# A minibinder for an archaeal CoA pyrophosphatase

Our target was the CoA pyrophosphatase of a Thermoproteota archaeon.

The target sequence: MKRRAAVAVVLKDIGDLEILLVKRKERQQDPWSGQVAFPGGIQKGQEYLLQTAIRETKEETGISLSIEDVVGSLTPTFPKNDPRIEVIPFVFFLSKEPKSKPGDEIELCKWVSIKELLSNKRDFKLPDDRTVPAFILENLVVWGMTYGILLDLFEFLGDLKIQI

The starting binder: MSAREAFLERLLAFLEDNLAVLRRAEEERARGEYTQERASVIFEFGGRAYEFEVPARFSGPELERILAHREREIERVAAALEEAR

This is the structural model for those sequences.
Amino acid sequence: MKRRAAVAVVLKDIGDLEILLVKRKERQQDPWSGQVAFPGGIQKGQEYLLQTAIRETKEETGISLSIEDVVGSLTPTFPKNDPRIEVIPFVFFLSKEPKSKPGDEIELCKWVSIKELLSNKRDFKLPDDRTVPAFILENLVVWGMTYGILLDLFEFLGDLKIQI
Amino acid sequence: MSAREAFLERLLAFLEDNLAVLRRAEEERARGEYTQERASVIFEFGGRAYEFEVPARFSGPELERILAHREREIERVAAALEEAR
């Protein structure tokens, strides 16, 4: 049975264009914990996928998104380790600074500039010795599906001539 | 032209197109013709169409609120764009 998920690609423009990322709390004995992701999760009950993105963002970051904040969506994507999950990235735009507070499973919420991400693209070695492309910032390593969604976003923004 | 300026120009155009779609929906609702076909709204941006799944229908007050919000965002983005130039 296929499951559907949604993530919130939240853009903020308060002097500079930034994207919201979360870092999940690390667990001892789990070399895959502490991953960086967009807010989001699995669809529950009878909600629509957009409601999933809004609900999970509130739970994980305390930020109350609304339908009015939606400006688009990106191409559905599938995690490599579970291609039966279809993930819809919804793009939100905020012109005011939202109030945020990390949820119980979240180590931190961070607004990261697009320019900073693009300036820090390099290879990263995973715990299983694979080398993957990533954005590597001081406290954040962005790889895998989240990296792929960021590339899709940058292609979308590249139609808006946003390149380094 | 900065990346922020380019984004704001495209976003403003999107919001204006989106507002026009919402106003047509408001007119259709007023005439009893508003089709709320299981809550999809299509927004177009830069020649690409984006379909959003939303609650099954907007009431009149909900649509009015969304329209007012979009108008305010257009004003805010336009001001930000002028400042960036």
């Amino acid at each position: 049975m296929k499951r559907r998920a949604a993530v919130a690609v939240v853009l903020k423009d308060i002097g500079d264009l930034e994207i919201l990322l979360v870092k999940r709390k690390e667990r001892q004995q789990d070399p895959w914990s502490g991953q960086v992701a967009f807010p989001g999760g699995i669809q529950k009950g009878q909600e629509y996928l957009l409601q999933t993105a809004i609900r999970e963002t509130k739970e994980e970051t305390g930020i109350s998104l609304s339908i009015e904040d939606v400006v688009g969506s990106l191409t559905p994507t599938f995690p490599k380790n579970d291609p039966r999950i279809e993930v819809i990235p919804f793009v939100f735009f905020l012109s005011k600074e939202p109030k945020s507070k990390p949820g119980d499973e979240i180590e931190l919420c961070k607004w990261v500039s697009i320019k900073e991400l693009l300036s820090n693209k390099r290879d990263f070695k995973l715990p299983d010795d694979r080398t993957v492309p990533a954005f590597i910032l001081e406290n954040l390593v962005v790889w895998g599906m989240t990296y792929g969604i960021l590339l899709d976003l940058f292609e979308f923004l590249g139609d808006l001539k946003i390149q380094i | 032209m900065s990346a922020r300026e380019a984004f704001l120009e495209r976003l403003l155009a999107f919001l204006e197109d989106n507002l026009a779609v919402l106003r047509r929906a408001e007119e259709e609702r007023a005439r009893g013709e508003y089709t709320q076909e299981r809550a999809s709204v299509i927004f177009e941006f830069g020649g690409r169409a984006y379909e959003f799944e939303v609650p099954a229908r907007f009431s009149g007050p909900e649509l009015e609120r969304i329209l007012a919000h979009r108008e305010r965002e257009i004003e805010r983005v336009a001001a930000a764009l002028e400042e960036a130039r």

Nothing was measured in the lab, so every structure and outcome here is a computed prediction.

## The two helices

We began with two changes in the binder's first helix, alanine 3 to valine and phenylalanine 14 to valine. For this design, predicted binding was far stronger than the start's. The starting binder had no reliable placement, whereas now Val3 rested against the target's Leu118 and Ile162, and Val14 against its Val71. Small greasy side chains plausibly suited those nonpolar partners, though we couldn't divide the credit. This became the current lead.

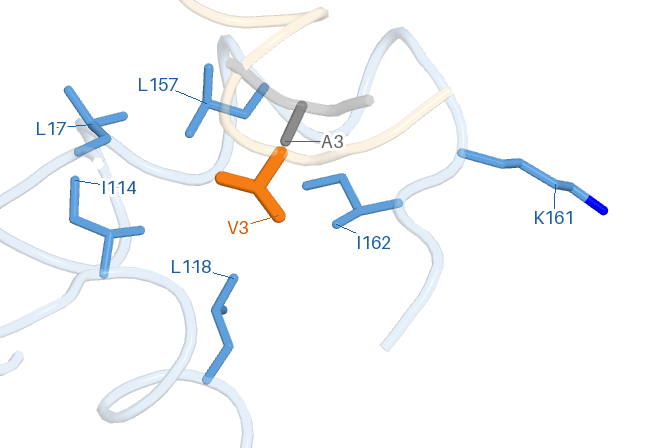
Alanine 3 to valine near the target's Leu118 and Ile162, with the old side chain gray, the new one orange and target residues blue. Each close-up shows one of several predicted models, with close polar atoms joined by dashes; the text goes by what most predictions agree on, which may be fewer bonds.

Next came glutamate 9 to glutamine in the first helix, with arginine 70 to histidine in the second. Judged against the current lead, the modelled hold was far looser. Glu9 had only grazed the target's Leu160, but Arg70 had hydrogen-bonded to the backbone of its Glu68 and Val70. The variant couldn't be placed with confidence. Histidine's shorter reach was a suspect, although the pairing left that unproven.

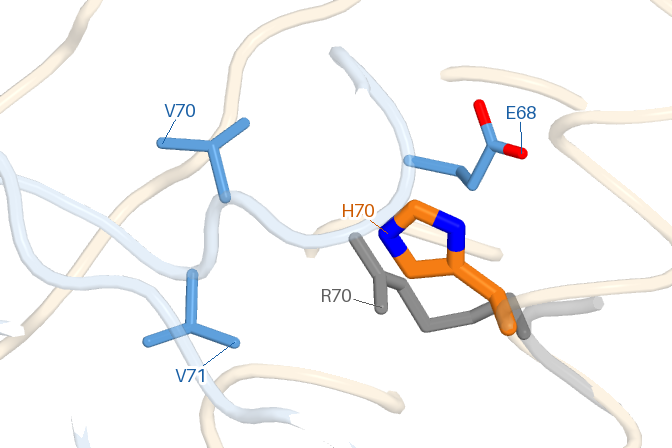
Arginine 70 to histidine, laid onto the earlier pose beside the target's Glu68, Val70 and Val71.

## The second strand

In the binder's second strand, we changed glutamate 53 to glutamine. Predicted affinity stayed about level. Both side chains lay against the target's Tyr48, so the charge apparently mattered little. Elsewhere, binder Tyr50 reached the target's Phe90, while binder Arg48 lost a salt bridge to Glu155. We kept the current lead.

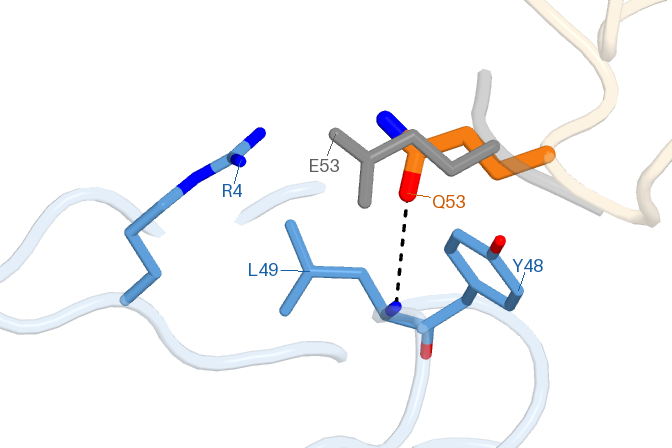
Glutamate 53 to glutamine, with the target's Arg4, Tyr48 and Leu49.

On the same strand, tyrosine 50 went to leucine, and expected binding was stronger than the current lead's. Tyrosine had leaned on the target's Ser73, while leucine also met Gly72 and Phe90, and binder Arg48 picked up the target's Leu74. The smaller side chain may have let the strand sit more snugly. We carried Leu50 forward.

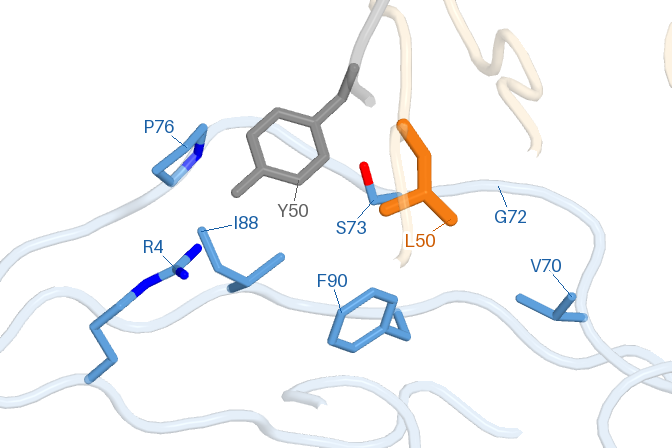
Tyrosine 50 to leucine among the target's Gly72, Ser73 and Phe90.

## The second helix

We then changed arginine 70 to tyrosine. Against the current lead, the predicted grip was far weaker. Arginine's hydrogen bonds to the backbone of the target's Glu68 and Val70 gave way to a model with no dependable pose. Arginine can offer several hydrogen-bond donors to backbone carbonyls, which a single hydroxyl probably couldn't match.

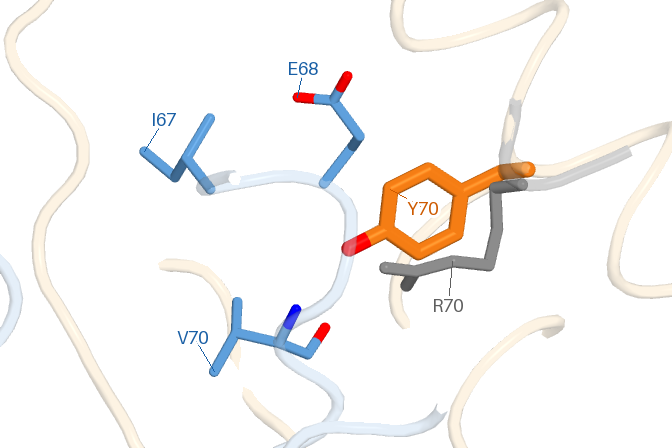
Arginine 70 to tyrosine, laid onto the earlier pose near the target's Ile67, Glu68 and Val70.

One turn back, isoleucine 66 became tyrosine, and computed affinity went down. Isoleucine had touched the target's Glu68, and the ring added Ile67. But binder Phe58 lost that same Ile67, and binder Phe43 lost the target's Val70. The bulkier residue may have gained its contact at its neighbours' expense, and we kept Ile66.

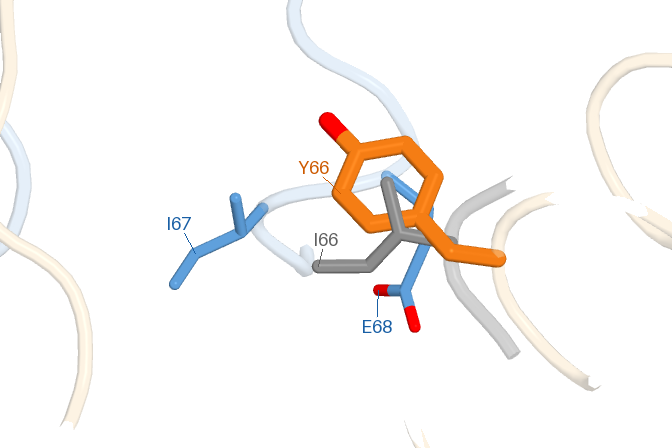
Isoleucine 66 to tyrosine beside the target's Ile67 and Glu68.

Next door, we changed arginine 65 to tyrosine. Binding was expected to be weaker than the current lead's. Arginine had formed a salt bridge with the target's Glu68. Tyrosine still touched and hydrogen-bonded to that glutamate, but a neutral partner was probably a poor substitute for a positive one. Arg65 stayed.

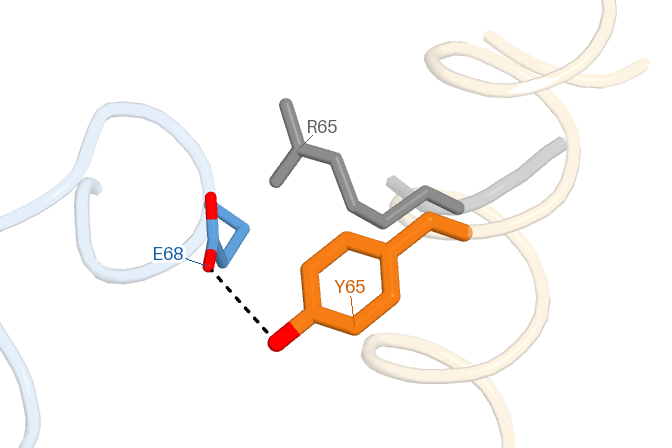
Arginine 65 to tyrosine next to the target's Glu68.

## The first helix and the strands

The next design paired phenylalanine 7 to isoleucine, in the first helix, with glutamate 53 to valine, in the second strand. Its modelled hold was firmer than the current lead's. Phe7 had contacted the target's Leu11, Leu17, Phe156 and Leu157, whereas Ile7 nestled among Leu17, Ile114, Leu157 and Leu160. Val53 gave up the target's Tyr48 and found no lasting partner. The pose shifted, bringing binder Arg48 against the target's Asp152 and Glu155. Isoleucine may have fitted the hydrophobic patch better, but neither change was tested alone. We carried both forward.

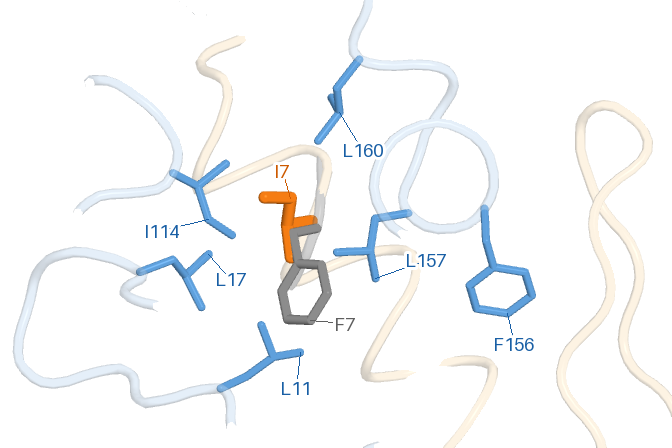
Phenylalanine 7 to isoleucine among the target's Leu17, Ile114, Leu157 and Leu160.

Further along the first helix, leucine 15 went to tyrosine, and predicted affinity was essentially flat. Leucine had only brushed the target's Val71, while tyrosine lay against both Val71 and Phe93. However, binder Phe52 lost Val71, and binder Glu73 lost its hydrogen bond to the target's Ser95. Gains and losses seemed to cancel, so we kept Leu15.

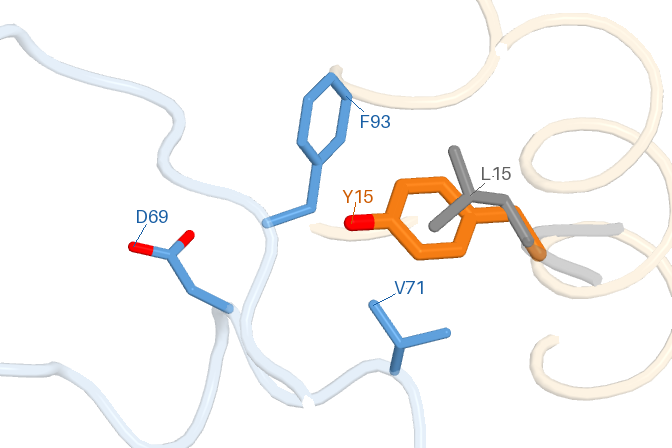
Leucine 15 to tyrosine near the target's Val71 and Phe93.

We also tried leucine 15 to phenylalanine together with asparagine 18 to arginine. Here we expected far weaker binding than the current lead's. Phe15 reached the target's Val71 and Phe93, as tyrosine had, and Arg18 kept asparagine's hydrogen bond to the Val71 backbone. Binder Phe52 again lost Val71, and binder Arg57 lost the target's Tyr48. Two larger residues might have crowded the site, but the contacts didn't explain so large a drop.

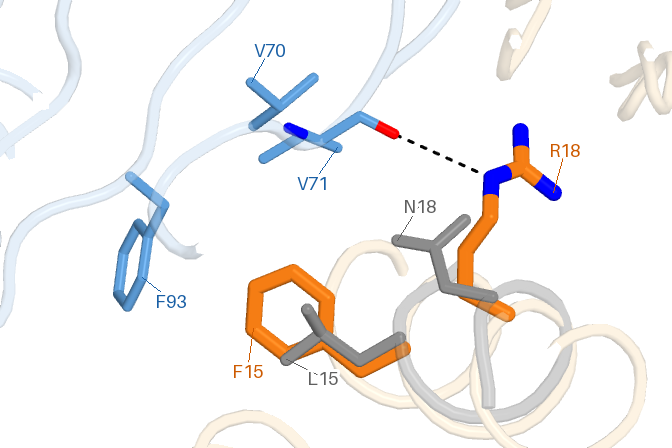
Leucine 15 to phenylalanine and asparagine 18 to arginine, with the target's Val70, Val71 and Phe93.

Then came leucine 50 to lysine in the second strand, with glutamate 73 to glutamine in the second helix. The predicted hold was looser than the current lead's. By now Leu50 sat among the target's Gly72, Ser73, Leu74, Val91 and Phe156, and lysine kept only Ser73. Glu73 had touched the target's Phe93 and hydrogen-bonded to Ser95, while glutamine bonded to the Phe93 backbone instead. The pose moved, and binder Arg48 lost its salt bridge to Asp152. A charge in a largely nonpolar site seemed a likely cost, though either change could have contributed. We kept neither.

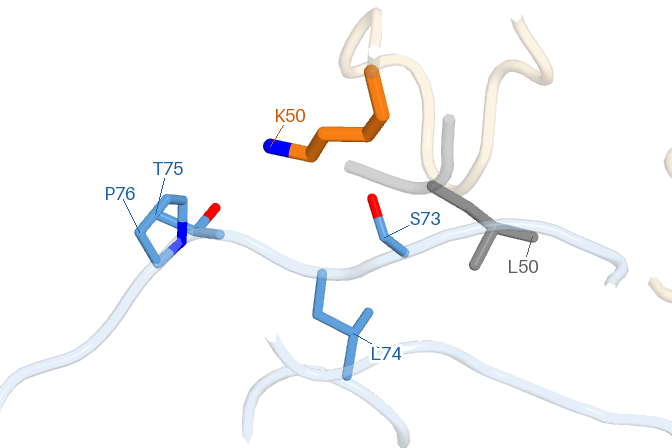
Leucine 50 to lysine near the target's Ser73 and Leu74, with the old binder laid onto the new pose.

In the binder's first strand, phenylalanine 45 went to tyrosine. Computed affinity hardly moved. Phenylalanine had skimmed the target's Glu155 and Phe156, and tyrosine settled against Phe156, while binder Phe52 lost the target's Val71. The extra hydroxyl apparently bought little, and the current lead stood.

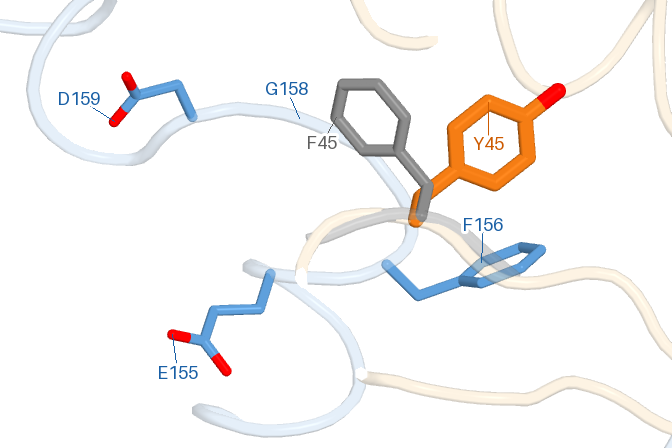
Phenylalanine 45 to tyrosine beside the target's Glu155 and Phe156.

At the same position, we changed phenylalanine 45 to arginine. Binding was predicted to be stronger than the current lead's. Where the ring had made only glancing contact, arginine lay along the target's Glu155 and formed a salt bridge with it. This acidic spot seemed to reward a positive charge, which neither aromatic residue could supply. This design became the current lead.

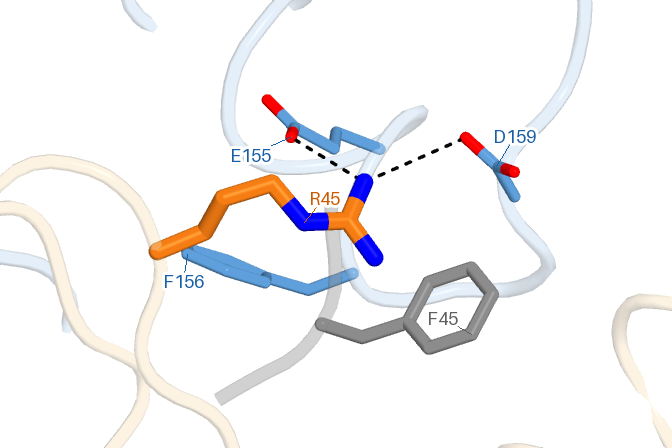
Phenylalanine 45 to arginine near the target's Glu155, Phe156 and Asp159, with the old binder laid onto the new pose.

## Around the target's Glu68

Back in the second helix, isoleucine 66 became arginine. Compared with the current lead, the modelled grip was far looser. Isoleucine had been sitting against the target's Ile67 and Glu68, and arginine scarcely reached either, making no salt bridge despite the nearby acid. Taken with the tyrosine result, this suggested a site for a compact hydrophobic residue. We kept Ile66.

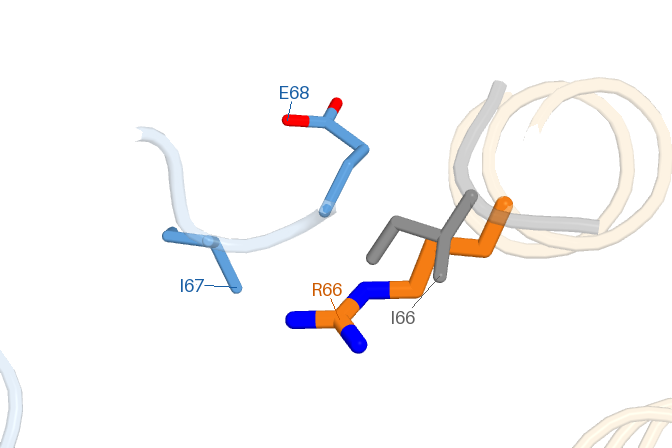
Isoleucine 66 to arginine, with the target's Ile67 and Glu68.

We combined arginine 23 to glutamate, in the first helix, with arginine 70 to tyrosine. Predicted affinity fell. Neither residue at position 23 made a stable contact with the target. Tyr70 kept a hydrogen bond to the target's Val70 backbone but lost arginine's bond to Glu68, and binder Glu51 lost its backbone pairing with Ser73. This agreed with the earlier tyrosine substitution, though a contribution from Glu23 couldn't be excluded. The current lead stayed.

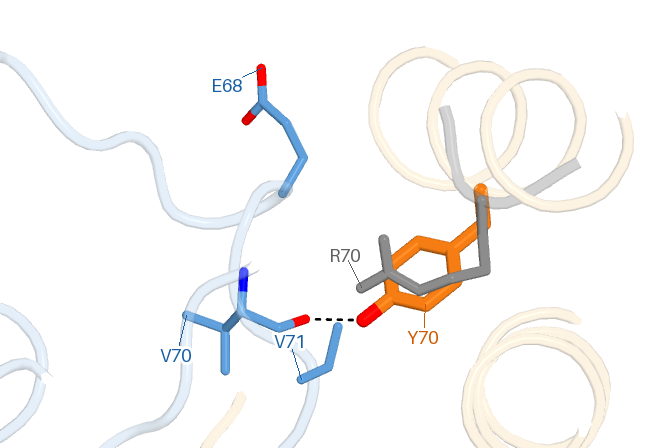
Arginine 70 to tyrosine beside the target's Glu68, Val70 and Val71.

## The whole interface

The best design overall was the one that introduced Arg45, on top of Val3, Ile7, Val14, Leu50 and Val53. It had a confidently modelled interface and far stronger predicted binding than the start.

Its sequence: MSVREAILERLLAVLEDNLAVLRRAEEERARGEYTQERASVIFERGGRALEFVVPARFSGPELERILAHREREIERVAAALEEAR

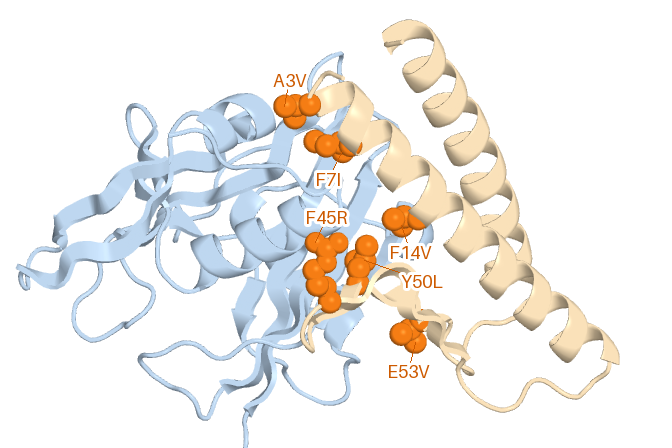
The final complex, with the target pale blue, the binder pale orange and side chains that differ from the start as orange spheres.

So what did this target want? The predictions favored aliphatic residues along the binder's first helix: Val3 against the target's Leu118, Ile7 in the patch around Leu17 and Leu157, and Val14 against Val71, although all arrived in paired changes. In the second strand they favored leucine at 50, between binder Ala49 and Glu51, whose backbones paired with the target's Thr75 and Ser73.

They also favored arginines with specific partners. Binder Arg45 and Arg48 met the target's Glu155, with Arg48 also reaching Asp152. Binder Arg65 paired with the target's Glu68, and Arg70 bonded to the backbone of Glu68 and Val70. Between those two, position 66 did best with isoleucine.

The predictions argued against replacing binder Arg65 or Arg70 with a ring, against a bulky or charged residue at 66 and, less certainly, against lysine at 50. Tyrosine at 15 or 45 added local contact without improving predicted binding, so a new contact was best judged alongside what the rest of the binder gave up.